The target is an AMP-binding enzyme C-terminal domain-containing protein from Acidobacteriota.

Target sequence: MATGDKFFCDSEGYYHYCGRADDMLKVAGMWVSPMEVENALLGHPYIAEAAVVGATDERGLSYSVAHVVLRGNAQGSEKLAAEICEHVKARLVSYKVPREVRFCAELPKTVTGKIQRFKLRGA

Starting nanobody, numbered sequentially along the chain: QVQLVESGGGLVQPGGSLRLSCAASGSISRIDQMGWYRQAPGEQRESVASMNSDGDTGYADSVKGRFTISRDNAKNTVALQMNSLKPEDTAVYYCHAFAVVGDTLSEYWGQGTQVTVSS

Structure prediction before any mutation:
């Protein structure tokens, strides 16, 4: 499992994550780690890749969108999207459940294979 | 910089109660959110409960109605009242915070406290 976060161990032996504000989402006043949600999504047997980004509705309120790539020949559907959300709801607190699931053929990546989440924002 | 220290774990029989507490210390400008995660052996760490500085809360479905999160903002503490405990609640419980040090928002984790629910 890859967390993507950097760890720092202080002189007293405590471990710290180093996250930037621009990597975090705020949904209904609560902070959401995109990686935490992505890790839960990747536990679903049909999901090969996942990226979670923030979006803003017409009123300026933030919500989260999961962009997923399915394994093999699985096809996206509203039913599968609902199943995916229930999968996340069973594992995370409710406000962390994506409001929307979008099925993609592929996710944008750097040459080293790191997902470029900024290309998904505003979509 | 920021230390989160948990207390209150232990061994309890099914149906029993425990109260976990976590204190945050260090050079903290503010704490935006505190909460609890848990991890059983061989399982992924899962979120249990969170509370922001305005008092908004979120709970995992598996603990709703049995667990209550609370904060004391003046003392930078968060607590988890755990009632009607089940063997499935057995795990290491970790305190978690989103806190600002200087101008930087970061996540912080405690070392964990063991909760064991067993006959």
């Amino acid at each position: 499992m890859a967390t993507g976060d950097k760890f720092f161990c202080d002189s007293e032996g405590y471990y710290h994550y180093c996250g930037r504000a621009d990597d975090m989402l705020k949904v209904a006043g609560m902070w959401v780690s995109p990686m935490e949600v992505e890790n839960a999504l990747l536990g679903h047997p049909y999901i090969a890749e996942a990226a979670v980004v923030g979006a803003t509705d017409e009123r300026g309120l933030s919500y989260s969108v999961a962009h997923v790539v399915l394994r093999g020949n699985a096809q996206g559907s509203e039913k599968l999207a609902a199943e995916i959300c229930e999968h996340v709801k069973a594992r995370l607190v409710s406000y962390k459940v994506p409001r929307e699931v979008r099925f993609c053929a592929e996710l944008p990546k750097t040459v080293t294979g790191k997902i470029q989440r900024f290309k998904l924002r505003g979509a | 910089q920021v230390q989160l220290v948990e207390s209150g774990g232990g061994l309890v029989q099914p149906g029993g109660s425990l109260r976990l507490s976590c204190a945050a210390s260090g050079s903290i400008s503010r704490i935006d959110q505190m909460g609890w995660y848990r991890q059983a052996p061989g399982e992924q760490r899962e979120s249990v409960a969170s509370m922001n500085s305005d008092g908004d809360t979120g709970y995992a479905d598996s603990v709703k109605g049995r667990f209550t999160i609370s904060r004391d903002n003046a003392k930078n503490t968060v607590a988890l009242q755990m009632n009607s405990l089940k063997p499935e609640d057995t795990a290491v419980y970790y305190c978690h915070a989103f806190a600002v040090v200087g101008d930087t928002l970061s996540e912080y984790w405690g070392q964990g406290t063991q909760v064991t629910v067993s006959s």

Nothing here is measured: all structures and binding effects are computational predictions.

For the mutant D56N/F98L, the predicted effect on binding is roughly nil. In the binder's CDR3, leucine rests against target M24 and W31 as phenylalanine did, suggesting that this hydrophobic patch does not require an aromatic partner. CDR2 position 56 only grazes target A28 and M30 either way. Neither mutation is kept.

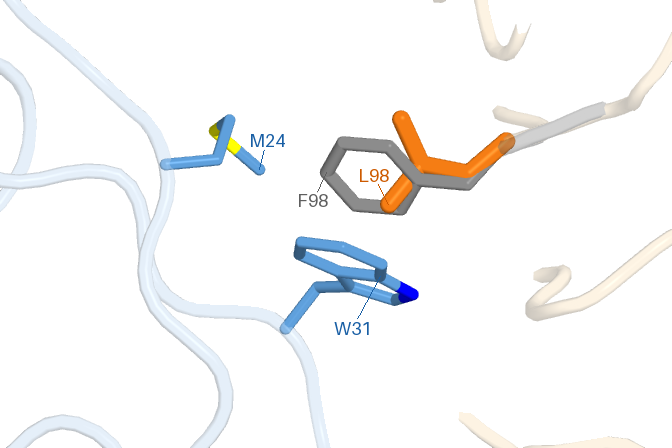
F98L beside target M24 and W31, with the old binder laid onto the new pose, the old side chain gray, the new one orange and target residues blue. The close-ups each come from a single predicted structure, whose polar contacts are dashed; the text follows the consensus of the predictions, so the two can differ.

The binder is altered by L105W/Y108S, and its modelled grip tightens. In CDR3, L105 lay against target W31, whereas tryptophan spreads over target Y17 through R20 and M24, hydrogen bonding to the backbone of G19 and R20. S108 replaces ring packing against target H16 with a hydrogen bond. The broad indole plausibly suits this surface, though either mutation could contribute. Both carry forward.

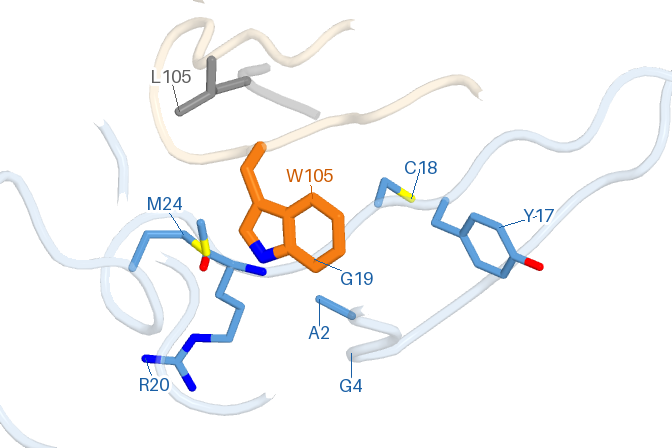
L105W with target Y17, C18, G19, R20 and M24.

Checked in silico, N52F/S106N looks like a major downgrade. In CDR2, N52 hydrogen bonds to the backbone of target G29 and leans on M30, while CDR3 S106 skims target Y17 and C18. Phenylalanine cannot supply that bond, which may matter, but the mutant cannot be placed reliably and is dropped.

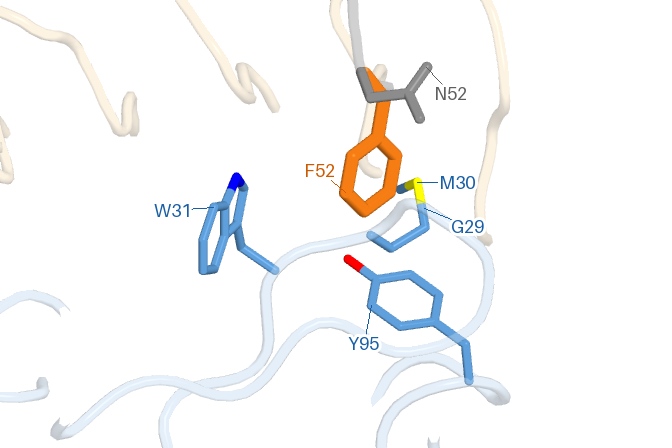
N52F laid onto the earlier pose, near target G29 and M30.

D32Q/D56T is expected to weaken the complex greatly. CDR1 Q32 settles against target W31 and CDR2 T56 against target M30, where the aspartates made only glancing contact. These closer contacts do not explain the loss, and both aspartates stay.

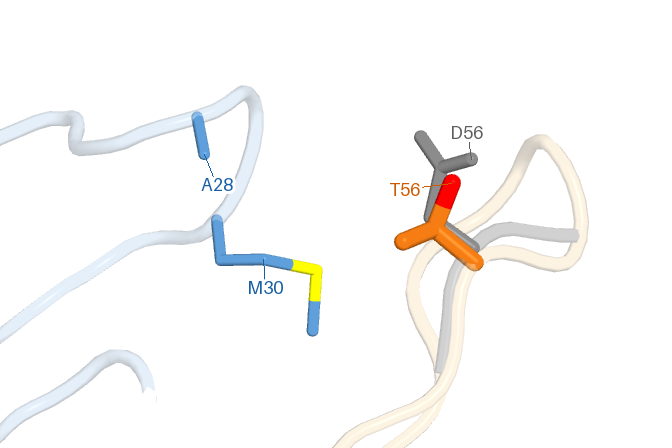
D56T beside target A28 and M30.

Next to the best design so far, the D56Y/W105N mutant is predicted to bind far worse, with no dependable pose. Binder D56 hardly engages the target, but W105 covers target Y17 through R20 and M24. A small, polar asparagine probably cannot replace that surface, although the tyrosine may also hurt.

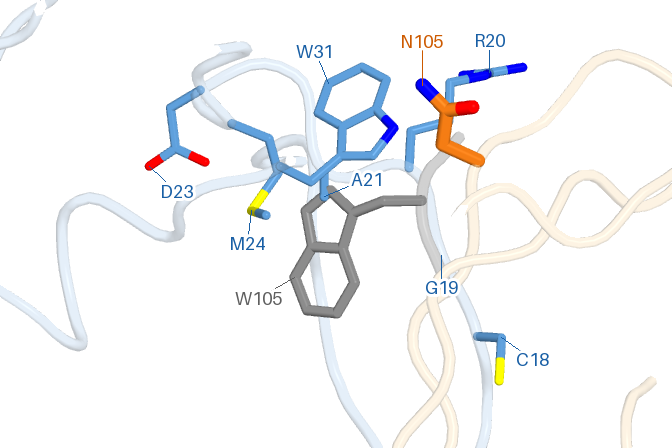
W105N with target C18, G19, R20 and M24.

For R30S/D56N/W105L/S108Y, the computed effect is unfavorable. The binder shifts, L105 gives up the tryptophan's contacts for target W31, and Y108 loses the serine's bond to target H16. CDR1 position 30 stays off the interface and position 56 at its fringe, so undoing the CDR3 pair is the likely cause. W105 and S108 remain.

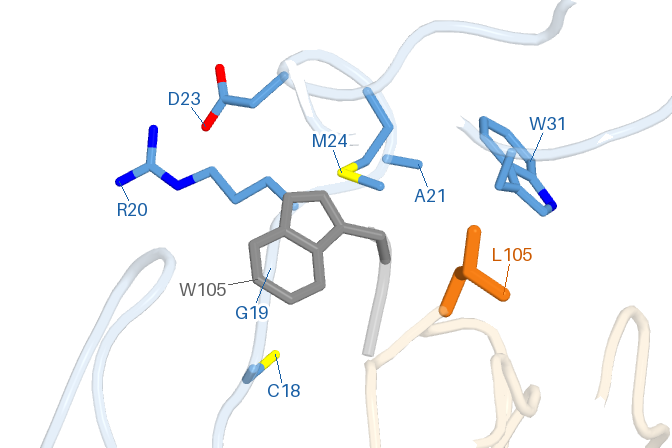
W105L with target G19, R20, M24 and W31.

With Q33D/Y59L, the binder's predicted hold becomes firmer. In CDR1, D33 keeps the glutamine's contact with target M30 and its hydrogen bond to the W31 backbone, but gives up packing against W31 and a bond to target Y95. Neighboring binder D32 now lies against target W31 and hydrogen bonds to it. CDR2 L59 retains the tyrosine's backbone bond to target S94. CDR1 may be better seated, though neither mutation is tested alone. Both are adopted.

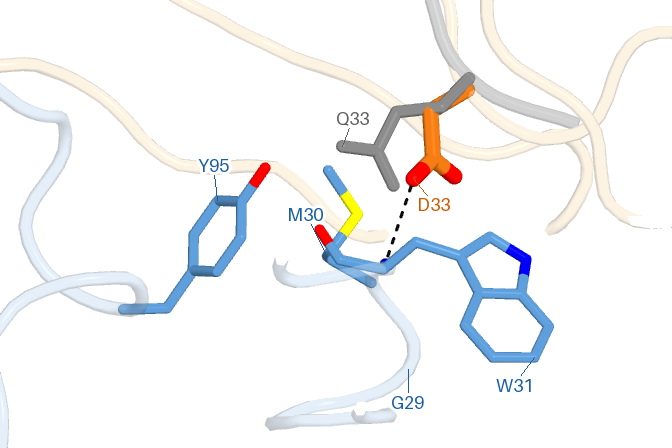
Q33D among target M30, W31 and Y95.

In silico, N52D/G58L/F98R/S108N looks like a severe step down and yields no trustworthy pose. It puts charges where binder N52 meets target G29 and M30 and where binder F98 meets target M24 and W31, and burying them could be costly. It also adds bulk at binder G58, near target V93 and Y95, and replaces the serine bonded to target H16. The effects cannot be separated.

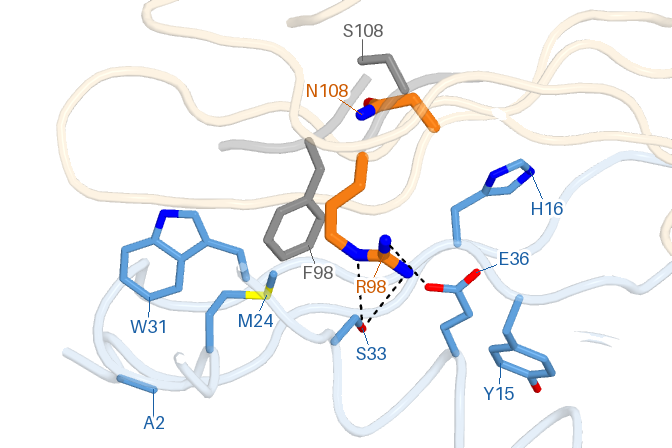
F98R and S108N with target H16, M24, W31 and E36.

S50H/D56N/T57S/F98I is expected to strengthen the complex. In CDR2, H50 trades the serine's hydrogen bond and packing with target Y95 for contact with target V93. N56 stays peripheral, and S57 newly brushes target M30. In CDR3, I98 keeps target W31 but leaves M24. Elsewhere, framework Q44 gains a hydrogen bond to target R91 and binder W105 reaches target A21, while binder D32 and L59 lose their bonds to target W31 and S94. No single mutation can be credited in this mixed exchange, and all four carry forward.

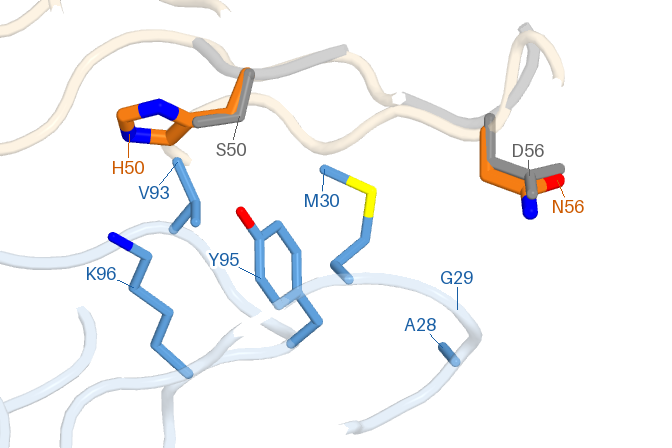
S50H and D56N near target A28, M30, V93 and Y95.

Compared with that design, S57A/G58L is predicted to bind much more weakly. Binder S57 and G58 sit just within reach of target M30 and of V93 and Y95, respectively. The mutant's placement is uncertain, but glycine may offer room or backbone freedom that leucine removes.

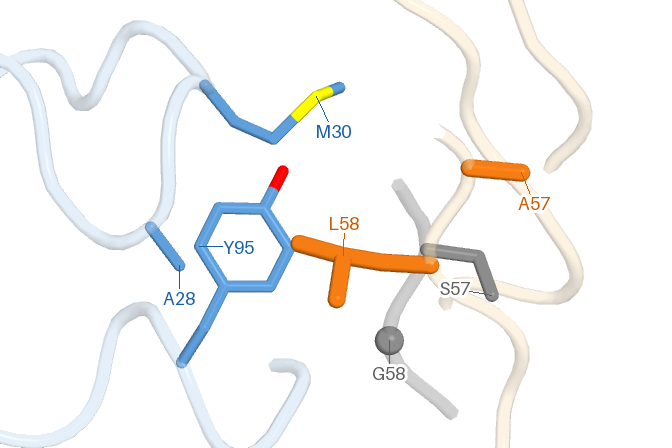
G58L and S57A with target A28, M30 and Y95.

For L59E/I98Y, the modelled effect is strongly unfavorable. Y98 exchanges the isoleucine's contact with target W31 for M24 and a hydrogen bond to target E36, while binder H50 loses target V93. E59, like the leucine, only skirts target V93 and S94. Since phenylalanine, leucine and isoleucine are all accommodated at 98, a nonpolar contact with W31 may matter more than the new bond, though the charge at 59 could also be responsible.

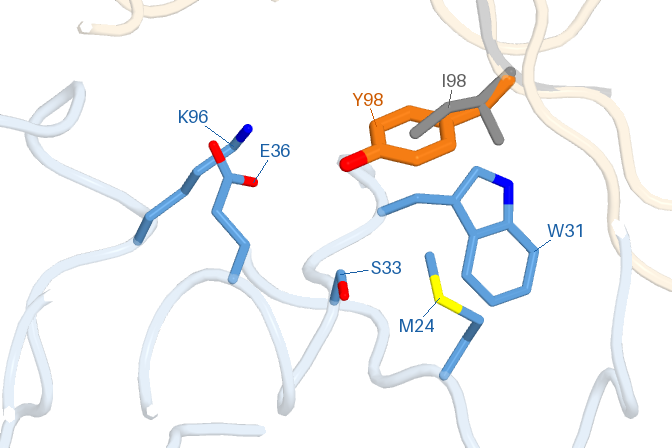
I98Y among target M24, W31 and E36.

The binder is altered by D33F/S57G, and its predicted grip loosens sharply, leaving no credible pose. Phenylalanine cannot reproduce the hydrogen bond from binder D33 to the backbone of target W31. Glycine at 57 removes only a faint contact with target M30, but might make CDR2 too flexible.

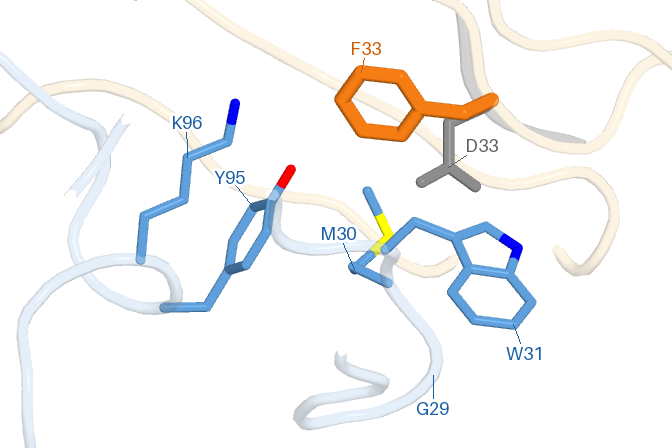
D33F laid onto the earlier pose, near target M30, W31 and Y95.

Checked computationally, V100G/D103I looks like a large downgrade. In CDR3, V100 rests on target W31 and D103 pairs backbone to backbone with target A21. The new contacts cannot be read with confidence, but glycine has no side chain to offer W31, and either mutation could reshape the loop.

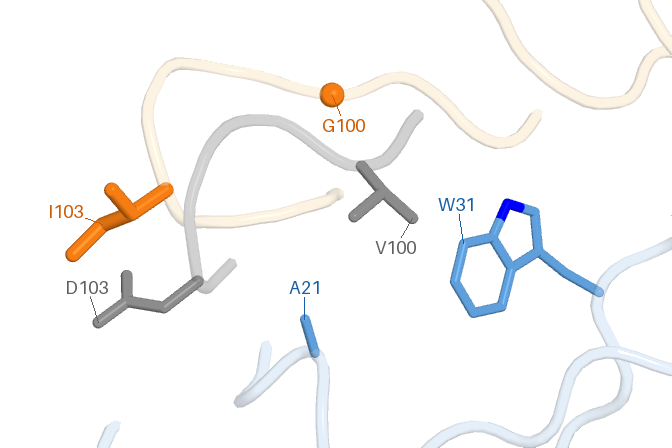
D103I and V100G laid onto the earlier pose, beside target A21 and W31.

N52Y/W105L is expected to destabilize the complex severely, and no reliable arrangement emerges. It removes both the asparagine that bonds to target G29 and the indole that spans target Y17, G19, R20, A21 and M24. Earlier mutants replacing either residue also fare poorly, so both losses may count.

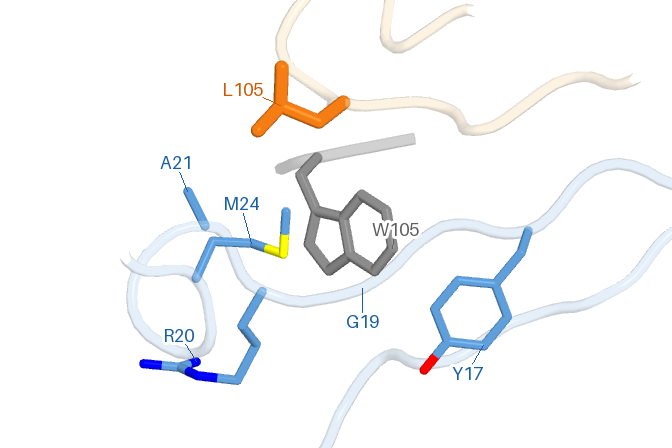
W105L laid onto the earlier pose, with target Y17, G19, R20, A21 and M24.

Next to the best design so far, V100Y/S106K is computed to bind far worse. Y100 loses the valine's hold on target W31, and K106 leaves the serine's place against target C18 to hover near G19 through A21. The binder shifts: its D32 gains a salt bridge to target K26, but framework Q44, E46 and S47 lose their contacts with target R91. The larger side chains may not fit the earlier pose.

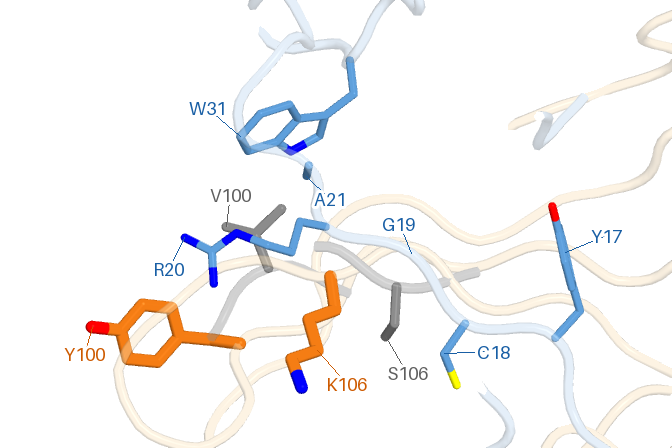
S106K and V100Y with target C18, G19, R20, A21 and W31.

For H50Y/I98Y/V100W/W105A, the predicted effect is heavily unfavorable, with no well-defined pose. Larger rings replace the binder residues touching target V93 and W31, while alanine strips away the indole beside target G19 and M24. Crowding in one place and a gap in another are both plausible.

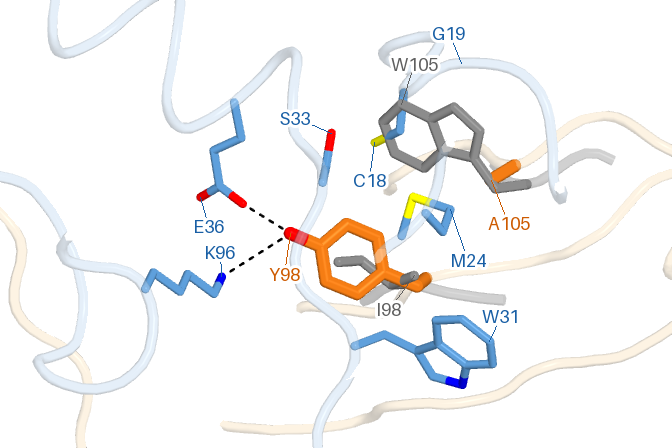
W105A and I98Y with target G19, M24, W31 and E36.

With G58E/L59M, the binder's modelled grip loosens. E58 lies against target M30 and Y95, where glycine made little contact, and M59 grazes target V93 but no longer S94. Binder D33 moves its packing from target W31 to M30, and framework D61 gains a salt bridge to target K89. The added contacts do not explain the decline, which again may reflect a preference for glycine at 58.

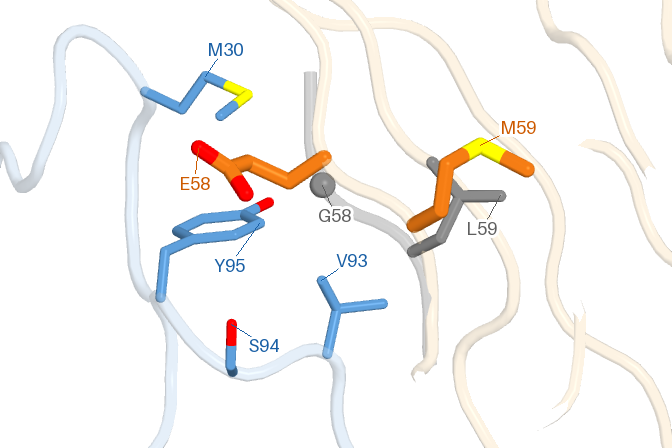
G58E and L59M near target M30, V93, S94 and Y95.

In silico, D32N/V100S looks like a steep downgrade. N32 sits against target W31 as the aspartate did, but S100 scarcely reaches that ring, and binder Q44 loses its bond to target R91. Losing the valine's hydrophobic contact is a reasonable explanation, although the earlier D32Q mutant leaves open a role for the charge at 32.

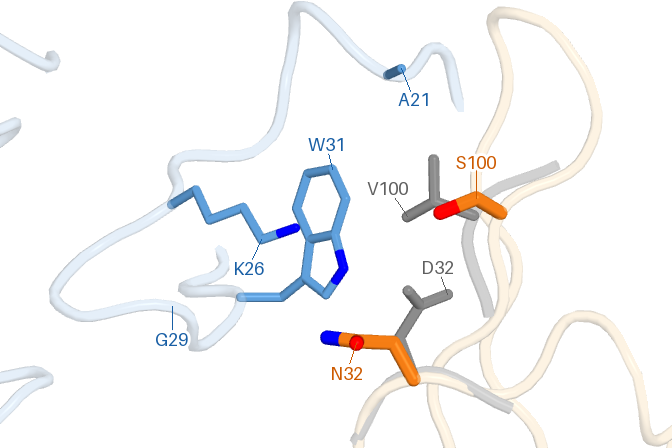
D32N and V100S with target A21, K26, G29 and W31.

The best design overall carries Q33D/S50H/D56N/T57S/Y59L/F98I/L105W/Y108S. It is predicted to bind far better than the starting nanobody, and its interface is modelled with confidence.

Final sequence: QVQLVESGGGLVQPGGSLRLSCAASGSISRIDDMGWYRQAPGEQRESVAHMNSDGNSGLADSVKGRFTISRDNAKNTVALQMNSLKPEDTAVYYCHAIAVVGDTWSESWGQGTQVTVSS

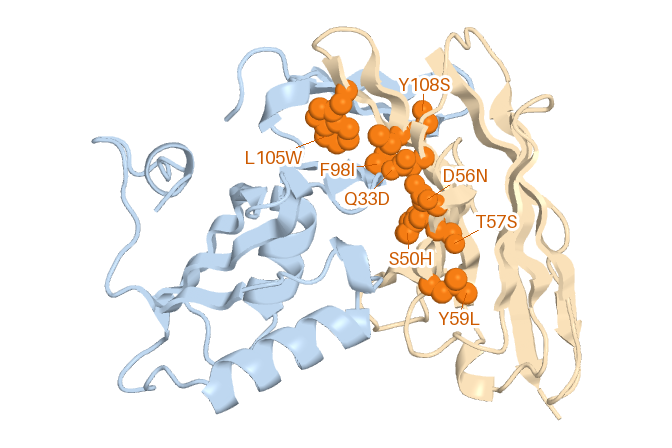
The final complex, with the target pale blue, the binder pale orange and side chains that differ from the start as orange spheres.

The predictions favor a CDR3 that runs along target H16 through A21, with tryptophan at 105, small polar serines at 106 and 108, and backbone hydrogen bonds from 103, 105 and 107. Around target W31, they favor a nonpolar residue at binder position 98, a compact valine at 100, and aspartates at 32 and 33. In CDR2, the preferred combination has N52 bonding to the backbone of target G29, H50 against target V93, and glycine at 58. The framework contributes too, through its N-terminus, Y37 against target E36 and K96, and Q44, E46 and S47 around target R91.

The predictions disfavor shrinking binder W105, placing aromatics at 33 or 52, putting arginine or tyrosine at 98, enlarging S106, and replacing D32, G58 or V100. These preferences are inferred from combined mutations, so each is tentative. An added contact or salt bridge is not enough by itself, since several mutants gain one and are still predicted to bind worse.